The target is a YopX family protein.

Target sequence: MREIKFRGYAVEEMINSQWIEDAFGVEDIEYTNGKISTYLLTPYGDYEVIKKSVGQYTGLKDKNGIDIYEGDIFKDYESRIKEVVWKDNGFKYKYKFVRSYMGEKYVETIYKELGNNTQDKRWGIEVIGNTYENPEVLEVKQWK

Starting binder sequence: MSRSKPKLIKTPEGIIITFYYAGQSLTVVNPASEGISEEEAHRRARKEYRQFVKEYRRRYLGR

The two are predicted to dock like this:
């Protein structure tokens, strides 16, 4: 079994990084008014995190040895920008592709397996951000 | 990891939160006179719980 761990962006102000990593579990607490708090469970304590920032470790590293998480944004060997997602019982990457049909253009979202070559020095990927902190990186500027 | 979901109880006297760790429990009471929400009471209790876990690990796990 791959190492199971999660990350999340801490609600409380942290000293070195707002990212809580090395969490072995995620816990939601619902209050009587219906509000929900999300906590990451770590060997060093439990931390409240922003739910939308929570992502699971893929079991893979990028070309620089950085752990690849669900929600990461990466650059491939051709500098194309892609997003790590969980889909169809596996970690995949997704990107947008412009397709022409009968003279009209439309955008298609493509999903593909991450594969085992993410660490390759030449053909691997480079994590450059994540969807929580850097949603703007995924905008259409990559369309020429 | 011997953890279970905390029990949070709102009473007229206050908000009571009980954590369970390694077969032990920690109960944190926030008196009604403080006027804080369940969420804030839980957030405060989680800080106490972190200290409880840290002390347990130091005492029984050599950390």
């Amino acid at each position: 079994m791959r190492e199971i761990k999660f990350r999340g962006y801490a609600v409380e102000e942290m000293i070195n990084s707002q990212w809580i990593e090395d969490a072995f579990g995620v816990e939601d607490i619902e209050y009587t008014n219906g509000k929900i708090s999300t906590y990451l469970l770590t060997p060093y304590g439990d931390y409240e995190v922003i739910k939308k920032s929570v992502g699971q470790y893929t079991g893979l590293k990028d070309k620089n040895g950085i752990d690849i998480y669900e929600g990461d944004i990466f650059k491939d060997y051709e500098s194309r920008i892609k997003e790590v997602v969980w889909k169809d019982n596996g970690f995949k990457y997704k990107y947008k592709f412009v397709r022409s049909y009968m003279g009209e253009k439309y955008v298609e979202t493509i999903y593909k397996e991450l594969g085992n070559n993410t660490q390759d020095k030449r053909w691997g990927i480079e994590v450059i951000g994540n969807t929580y902190e850097n949603p703007e990186v995924l905008e259409v500027k990559q369309w020429k | 990891m011997s953890r279970s979901k905390p029990k949070l109880i709102k009473t007229p006297e206050g908000i009571i939160i009980t954590f369970y760790y390694a077969g032990q429990s920690l109960t944190v009471v926030n008196p009604a006179s403080e006027g804080i929400s369940e969420e804030e009471a839980h957030r405060r209790a989680r800080k106490e719980y972190r200290q409880f876990v840290k002390e347990y690990r130091r005492r029984y796990l050599g950390r």

All structures and binding changes here are computed predictions, unconfirmed by measurement.

## Positions 39 and 43

The template, meaning the best design so far, is initially the starting binder. Its helix residues E39 and R43 form salt bridges with target K35 and E48 respectively, and E39 also touches target Y31. Do E to V at position 39 and R to K at position 43 leave binding intact?

No, predicted binding is impaired, and the template stays. The variant cannot be placed reliably, but valine cannot form a salt bridge, which may contribute.

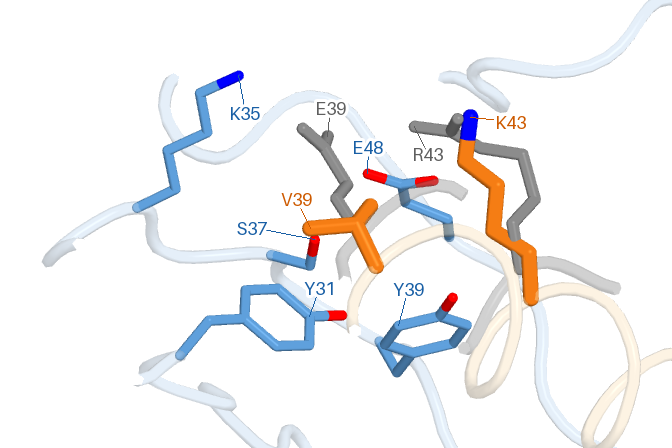
E to V at 39 and R to K at 43 near target K35 and E48, with old side chains gray, new ones orange and target residues blue. Only one of the repeated predictions is pictured each time, with dashes for its possible hydrogen bonds; the discussion ignores those that don't recur across predictions.

## Positions 8 and 38

Binder L8, on the first strand, touches target Y31, while helix residue E38 lies against target Y31 and T32 and hydrogen-bonds to T32. Are L to A at position 8 and E to I at position 38 favourable or unfavourable?

Strongly unfavourable in the prediction. The new contacts are uncertain, though alanine offers less packing surface and isoleucine's side chain cannot hydrogen-bond.

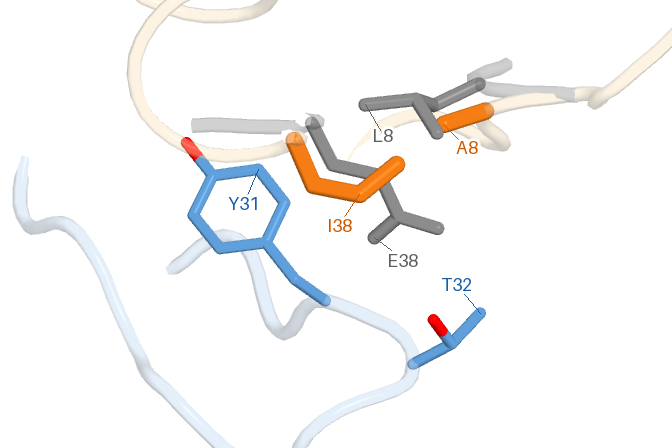
L to A at 8 and E to I at 38, overlaid on the earlier pose beside target Y31 and T32.

## Positions 38 and 46

Binder E38 holds target T32, while helix residue R46 pairs with target E27 and D46 and rests on Y39. Do E to Q at position 38 and R to K at position 46 cost any binding?

Yes, modelled binding drops. No dependable pose emerges, but even conservative mutations may upset the geometry of polar contacts.

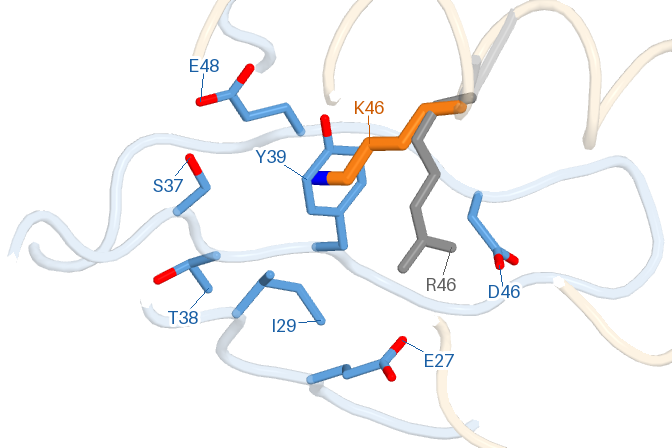
R to K at 46, overlaid on the earlier pose near target E27, Y39 and D46.

## Positions 27 and 42

Binder T27, on the third strand, has no stable contact. Helix residue H42 nestles against target I29, Y31 and Y39, hydrogen-bonding to Y31. True or false: with T to I at position 27 and H to Y at position 42, the variant falls short of the template?

True, it is predicted to bind less well. Its placement is unclear, but tyrosine may be too bulky for the histidine's niche.

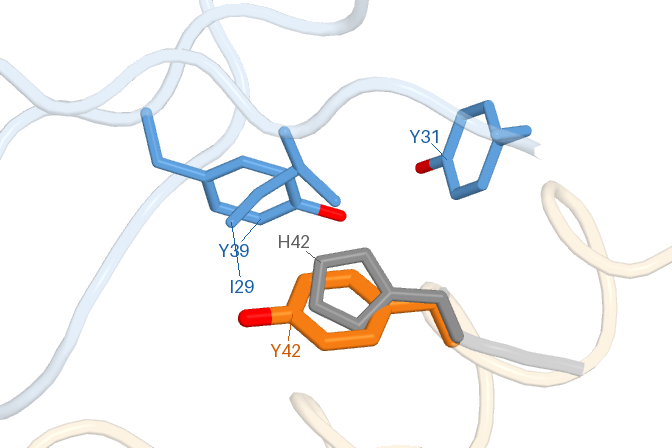
H to Y at 42 beside target I29, Y31 and Y39.

## Positions 10 and 42

Binder K10, on the first strand, lacks a steady partner, whereas H42 bonds to target Y31. Is it true that K to S at position 10 and H to I at position 42 make a weaker binder?

Yes, a far weaker one by computation, with no trustworthy pose. Losing histidine's flat ring and hydrogen bond is a plausible cause.

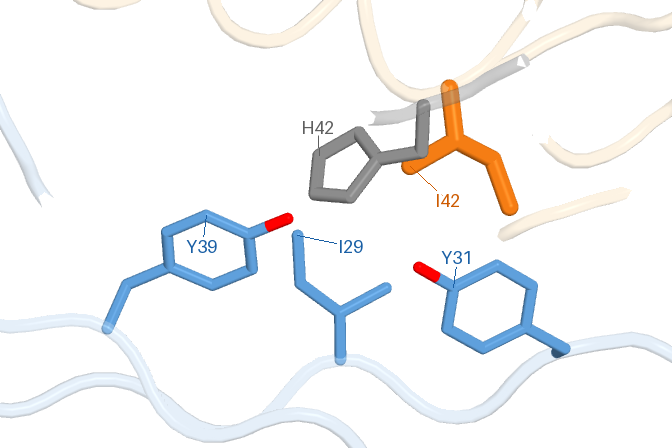
H to I at 42 beside target I29, Y31 and Y39.

## Positions 38 and 43

Binder E38 bonds to target T32, and binder R43 pairs with target E48. Does binding survive E to H at position 38 and R to G at position 43 unharmed?

No, it is predicted to suffer badly. The pose is unresolved, but glycine gives up the salt bridge and may loosen the helix.

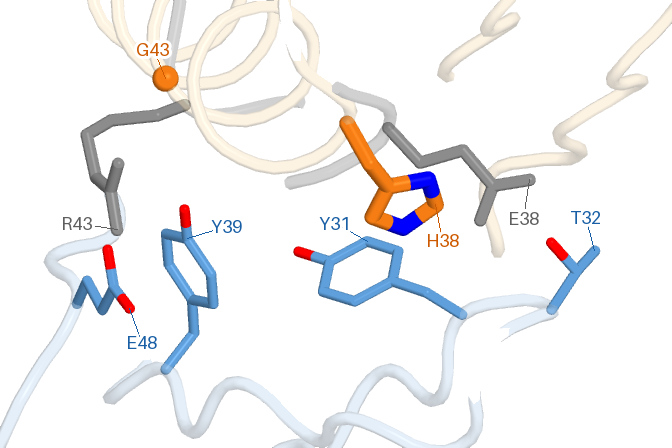
E to H at 38 and R to G at 43, overlaid on the earlier pose near target T32 and E48.

## Positions 8 and 49

Binder L8 touches target Y31, and helix residue Y49 leans on target D46. Do L to I at position 8 and Y to F at position 49 help or hurt?

They help predicted binding, and both enter the template. I8 keeps the Y31 contact, F49 only grazes D46, and binder R3 shifts its packing from target F24 to D46. These contacts do not clearly explain the gain.

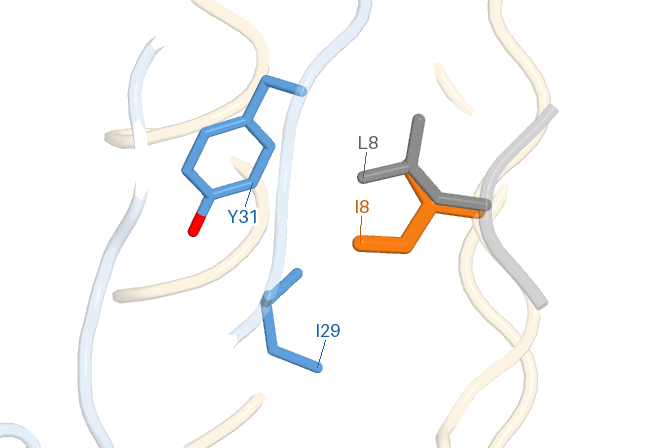
L to I at 8 beside target I29 and Y31.

## Positions 53 and 63

Binder V53, on the helix, touches target Y44, while terminal R63 has no lasting contact. Is there a cost to V to I at position 53 and R to E at position 63?

No, computed binding improves greatly, and this becomes the template. I53 still meets Y44, E63 brushes it, and binder R3 stops packing against target D46. The larger isoleucine may cover the aromatic ring better, though the charge reversal could also matter.

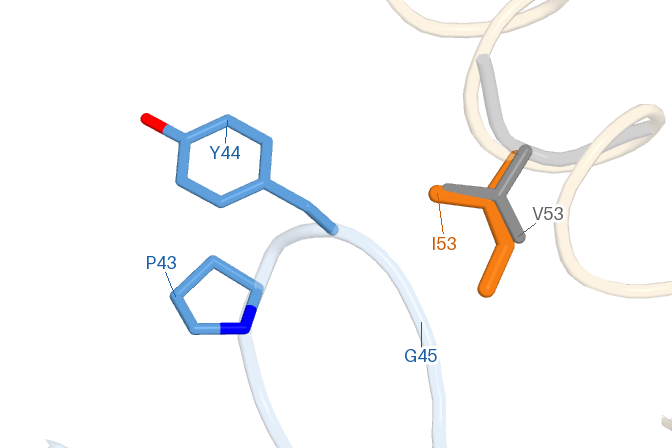
V to I at 53 beside target P43, Y44 and G45.

## Positions 4 and 46

Binder loop residue S4 skims target E27, while binder R46 pairs with target E27 and D46 and lies against Y39. True or false: with S to N at position 4 and R to M at position 46, binding falls below the template's?

False, it is predicted to improve, and both mutations are kept. N4 hydrogen-bonds to target D46 and the T42 backbone, and M46 packs against target Y39 and D46. Binder R43 gains target V11, while binder R3 and K5 lose contacts. The new bonds and packing may outweigh the lost salt bridges.

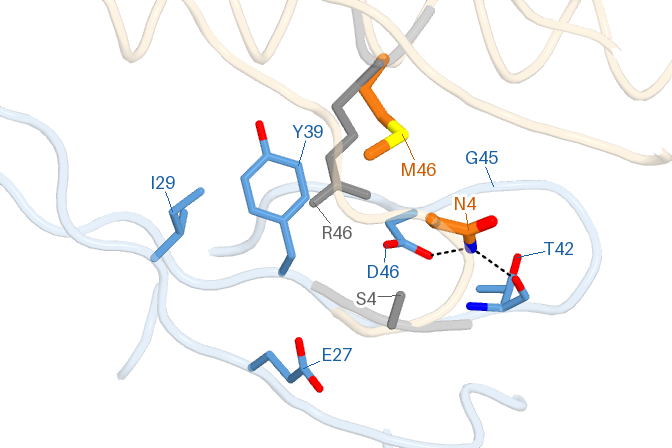
S to N at 4 and R to M at 46 near target Y39, T42 and D46.

## Positions 8 and 43

Binder I8 rests on target Y31, and binder R43 engages target V11 and E48. Do I to R at position 8 and R to Q at position 43 preserve binding?

No, modelled binding falls sharply. The binder sits differently, with R8 pairing with target E27 and Q43 holding nothing steadily. The new salt bridge apparently cannot replace what is lost.

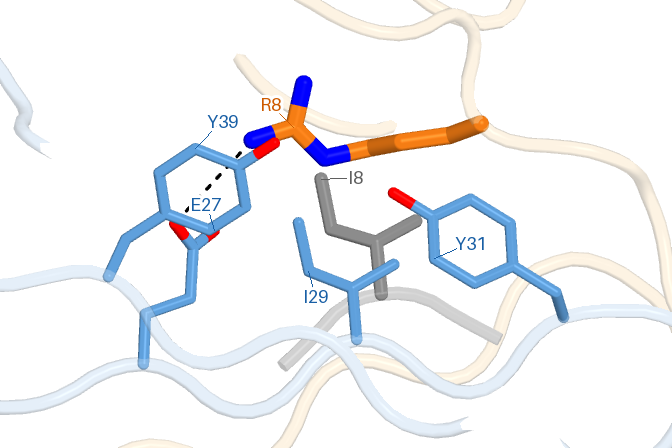
I to R at 8 near target E27 and Y31, with the old binder overlaid on the new pose.

## Positions 43 and 47

Binder R43 contacts target V11 and E48, and its helix neighbour K47 just reaches target E12. Are R to K at position 43 and K to E at position 47 favourable or unfavourable?

Unfavourable, as computed. K43 keeps the salt bridge but loses V11, E47 finds no partner, and binder N4 lets go as R3 and K5 regain contacts. Lysine's shorter reach or repulsion from E12 may be responsible.

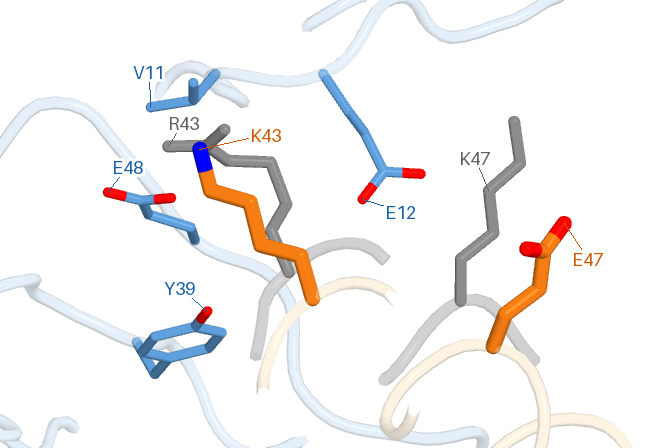
R to K at 43 and K to E at 47 near target V11, E12 and E48.

## Positions 3 and 38

Binder loop residue R3 now has no stable contact, while E38 holds target Y31 and T32. Do R to K at position 3 and E to R at position 38 cost anything?

Yes, a large loss of binding is expected. No clear pose results, but arginine probably cannot take over glutamate's role as a hydrogen-bond acceptor.

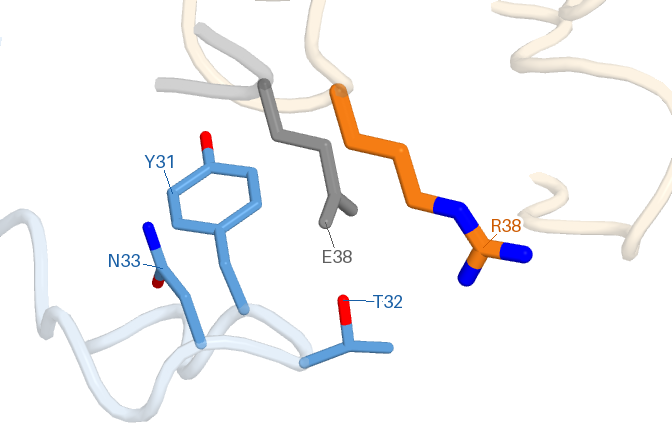
E to R at 38 beside target Y31, T32 and N33.

## Positions 4 and 40

Binder N4 bonds to target T42 and D46, while helix residue E40 has no regular partner. True or false: N to S at position 4 and E to Q at position 40 weaken the binder?

False, predicted binding barely shifts, and the template stays. Neither new residue holds the target, but binder R3, K5 and K47 gain contacts that may compensate.

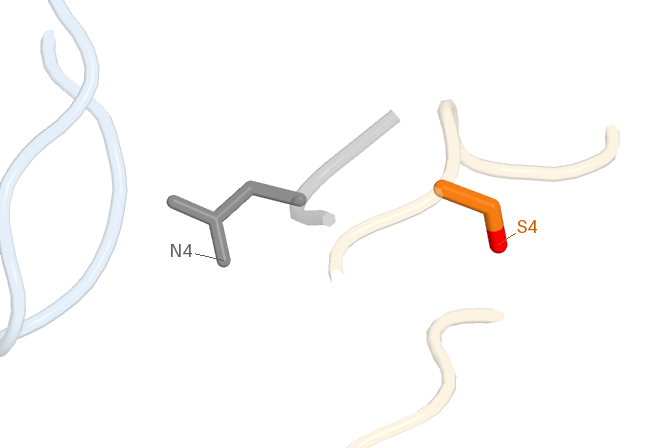
N to S at 4, with the old binder overlaid on the new pose.

## Positions 4 and 50

Binder N4 bonds to target T42 and D46. Helix residue R50 pairs with target E12, lies along G45 and Y47, and bonds to the D46 backbone. Do N to Q at position 4 and R to L at position 50 leave binding intact?

No, predicted binding is severely impaired. Q4 disengages, L50 retains only G45, and binder E39 and R43 lose target K35 and V11 respectively. Since N4 appears replaceable, losing arginine's polar contacts is the likelier cause.

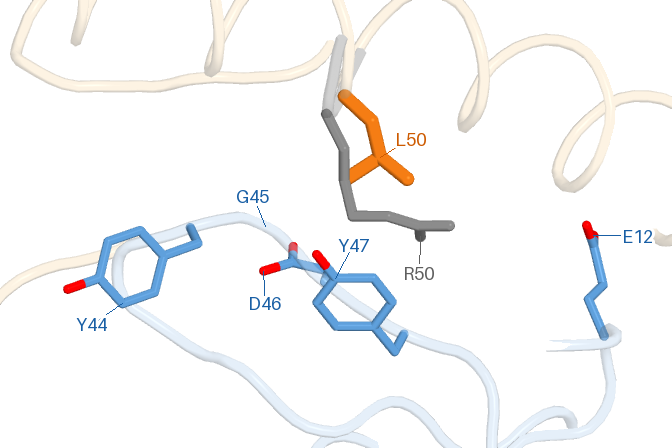
R to L at 50 near target E12, G45, D46 and Y47.

## Positions 38 and 57

Binder E38 bonds to target T32, and helix residue R57 rests on target Y44. Do E to K at position 38 and R to M at position 57 help or hurt?

They hurt greatly in the model, leaving the pose uncertain. Lysine's side chain cannot accept hydrogen bonds, a likely problem, although M57 may contribute.

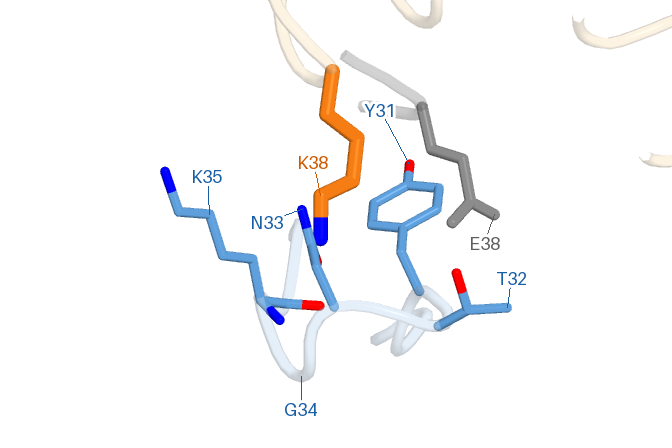
E to K at 38, overlaid on the earlier pose near target Y31, T32 and K35.

## Positions 4 and 46 again

Binder N4 bonds to target T42 and D46, and binder M46 touches target Y39 and D46. Do N to T at position 4 and M to R at position 46 sacrifice any binding?

No, computed binding roughly holds, and the template is unchanged. T4 has no steady contact and binder R43 loses target V11, but R46 restores salt bridges to target E27 and D46, perhaps an even trade.

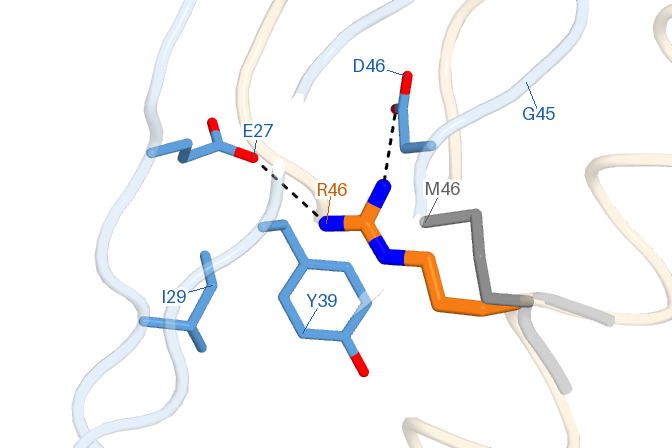
M to R at 46 near target E27, Y39 and D46.

## Positions 1 and 3

In the binder's opening loop, M1 grazes target E27 and L41, and R3 has no firm contact. True or false: with M to Q at position 1 and R to V at position 3, the variant binds less well?

False, it is predicted to bind about equally, and the template stays. Q1 skims E27, V3 stays free, and binder S2 picks up L41, suggesting that this tip is tolerant.

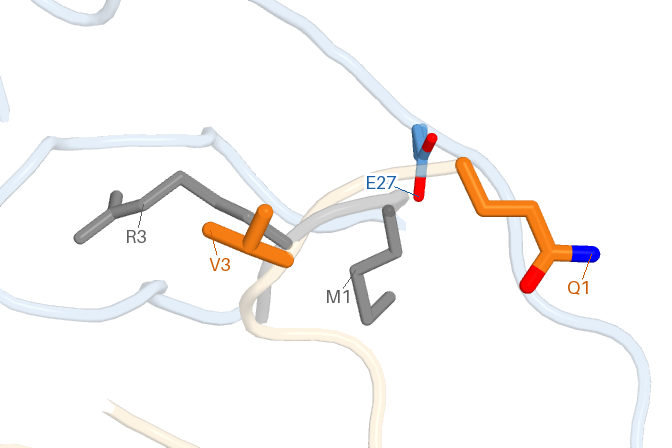
M to Q at 1 and R to V at 3 near target E27, with the old binder overlaid on the new pose.

## What does this target want?

The best design carries N4, I8, M46, F49, I53 and E63, and is predicted to bind far better than the start, with a confidently modelled interface.

Final sequence: MSRNKPKIIKTPEGIIITFYYAGQSLTVVNPASEGISEEEAHRRAMKEFRQFIKEYRRRYLGE

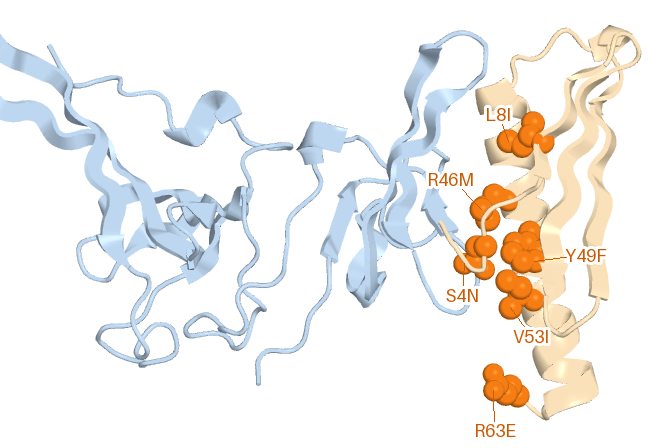
The final complex, with the target pale blue, the binder pale orange and mutated side chains as orange spheres.

The predictions favor a binder helix with precisely placed polar groups: glutamate at 38 for target T32, glutamate at 39 for target K35, histidine at 42 for target Y31, and arginines at 43 and 50 for target E48 and E12. Around these, they favor isoleucine at 8 against target Y31, and isoleucine at 53 with arginine at 57 against target Y44. Position 46 accepts methionine or arginine, and the opening loop is adaptable.

They disfavor replacing binder E38, especially with a positive residue, exchanging H42 for tyrosine or isoleucine, and shortening R43 or R50. Because the mutations come in pairs, each single-position preference remains an inference.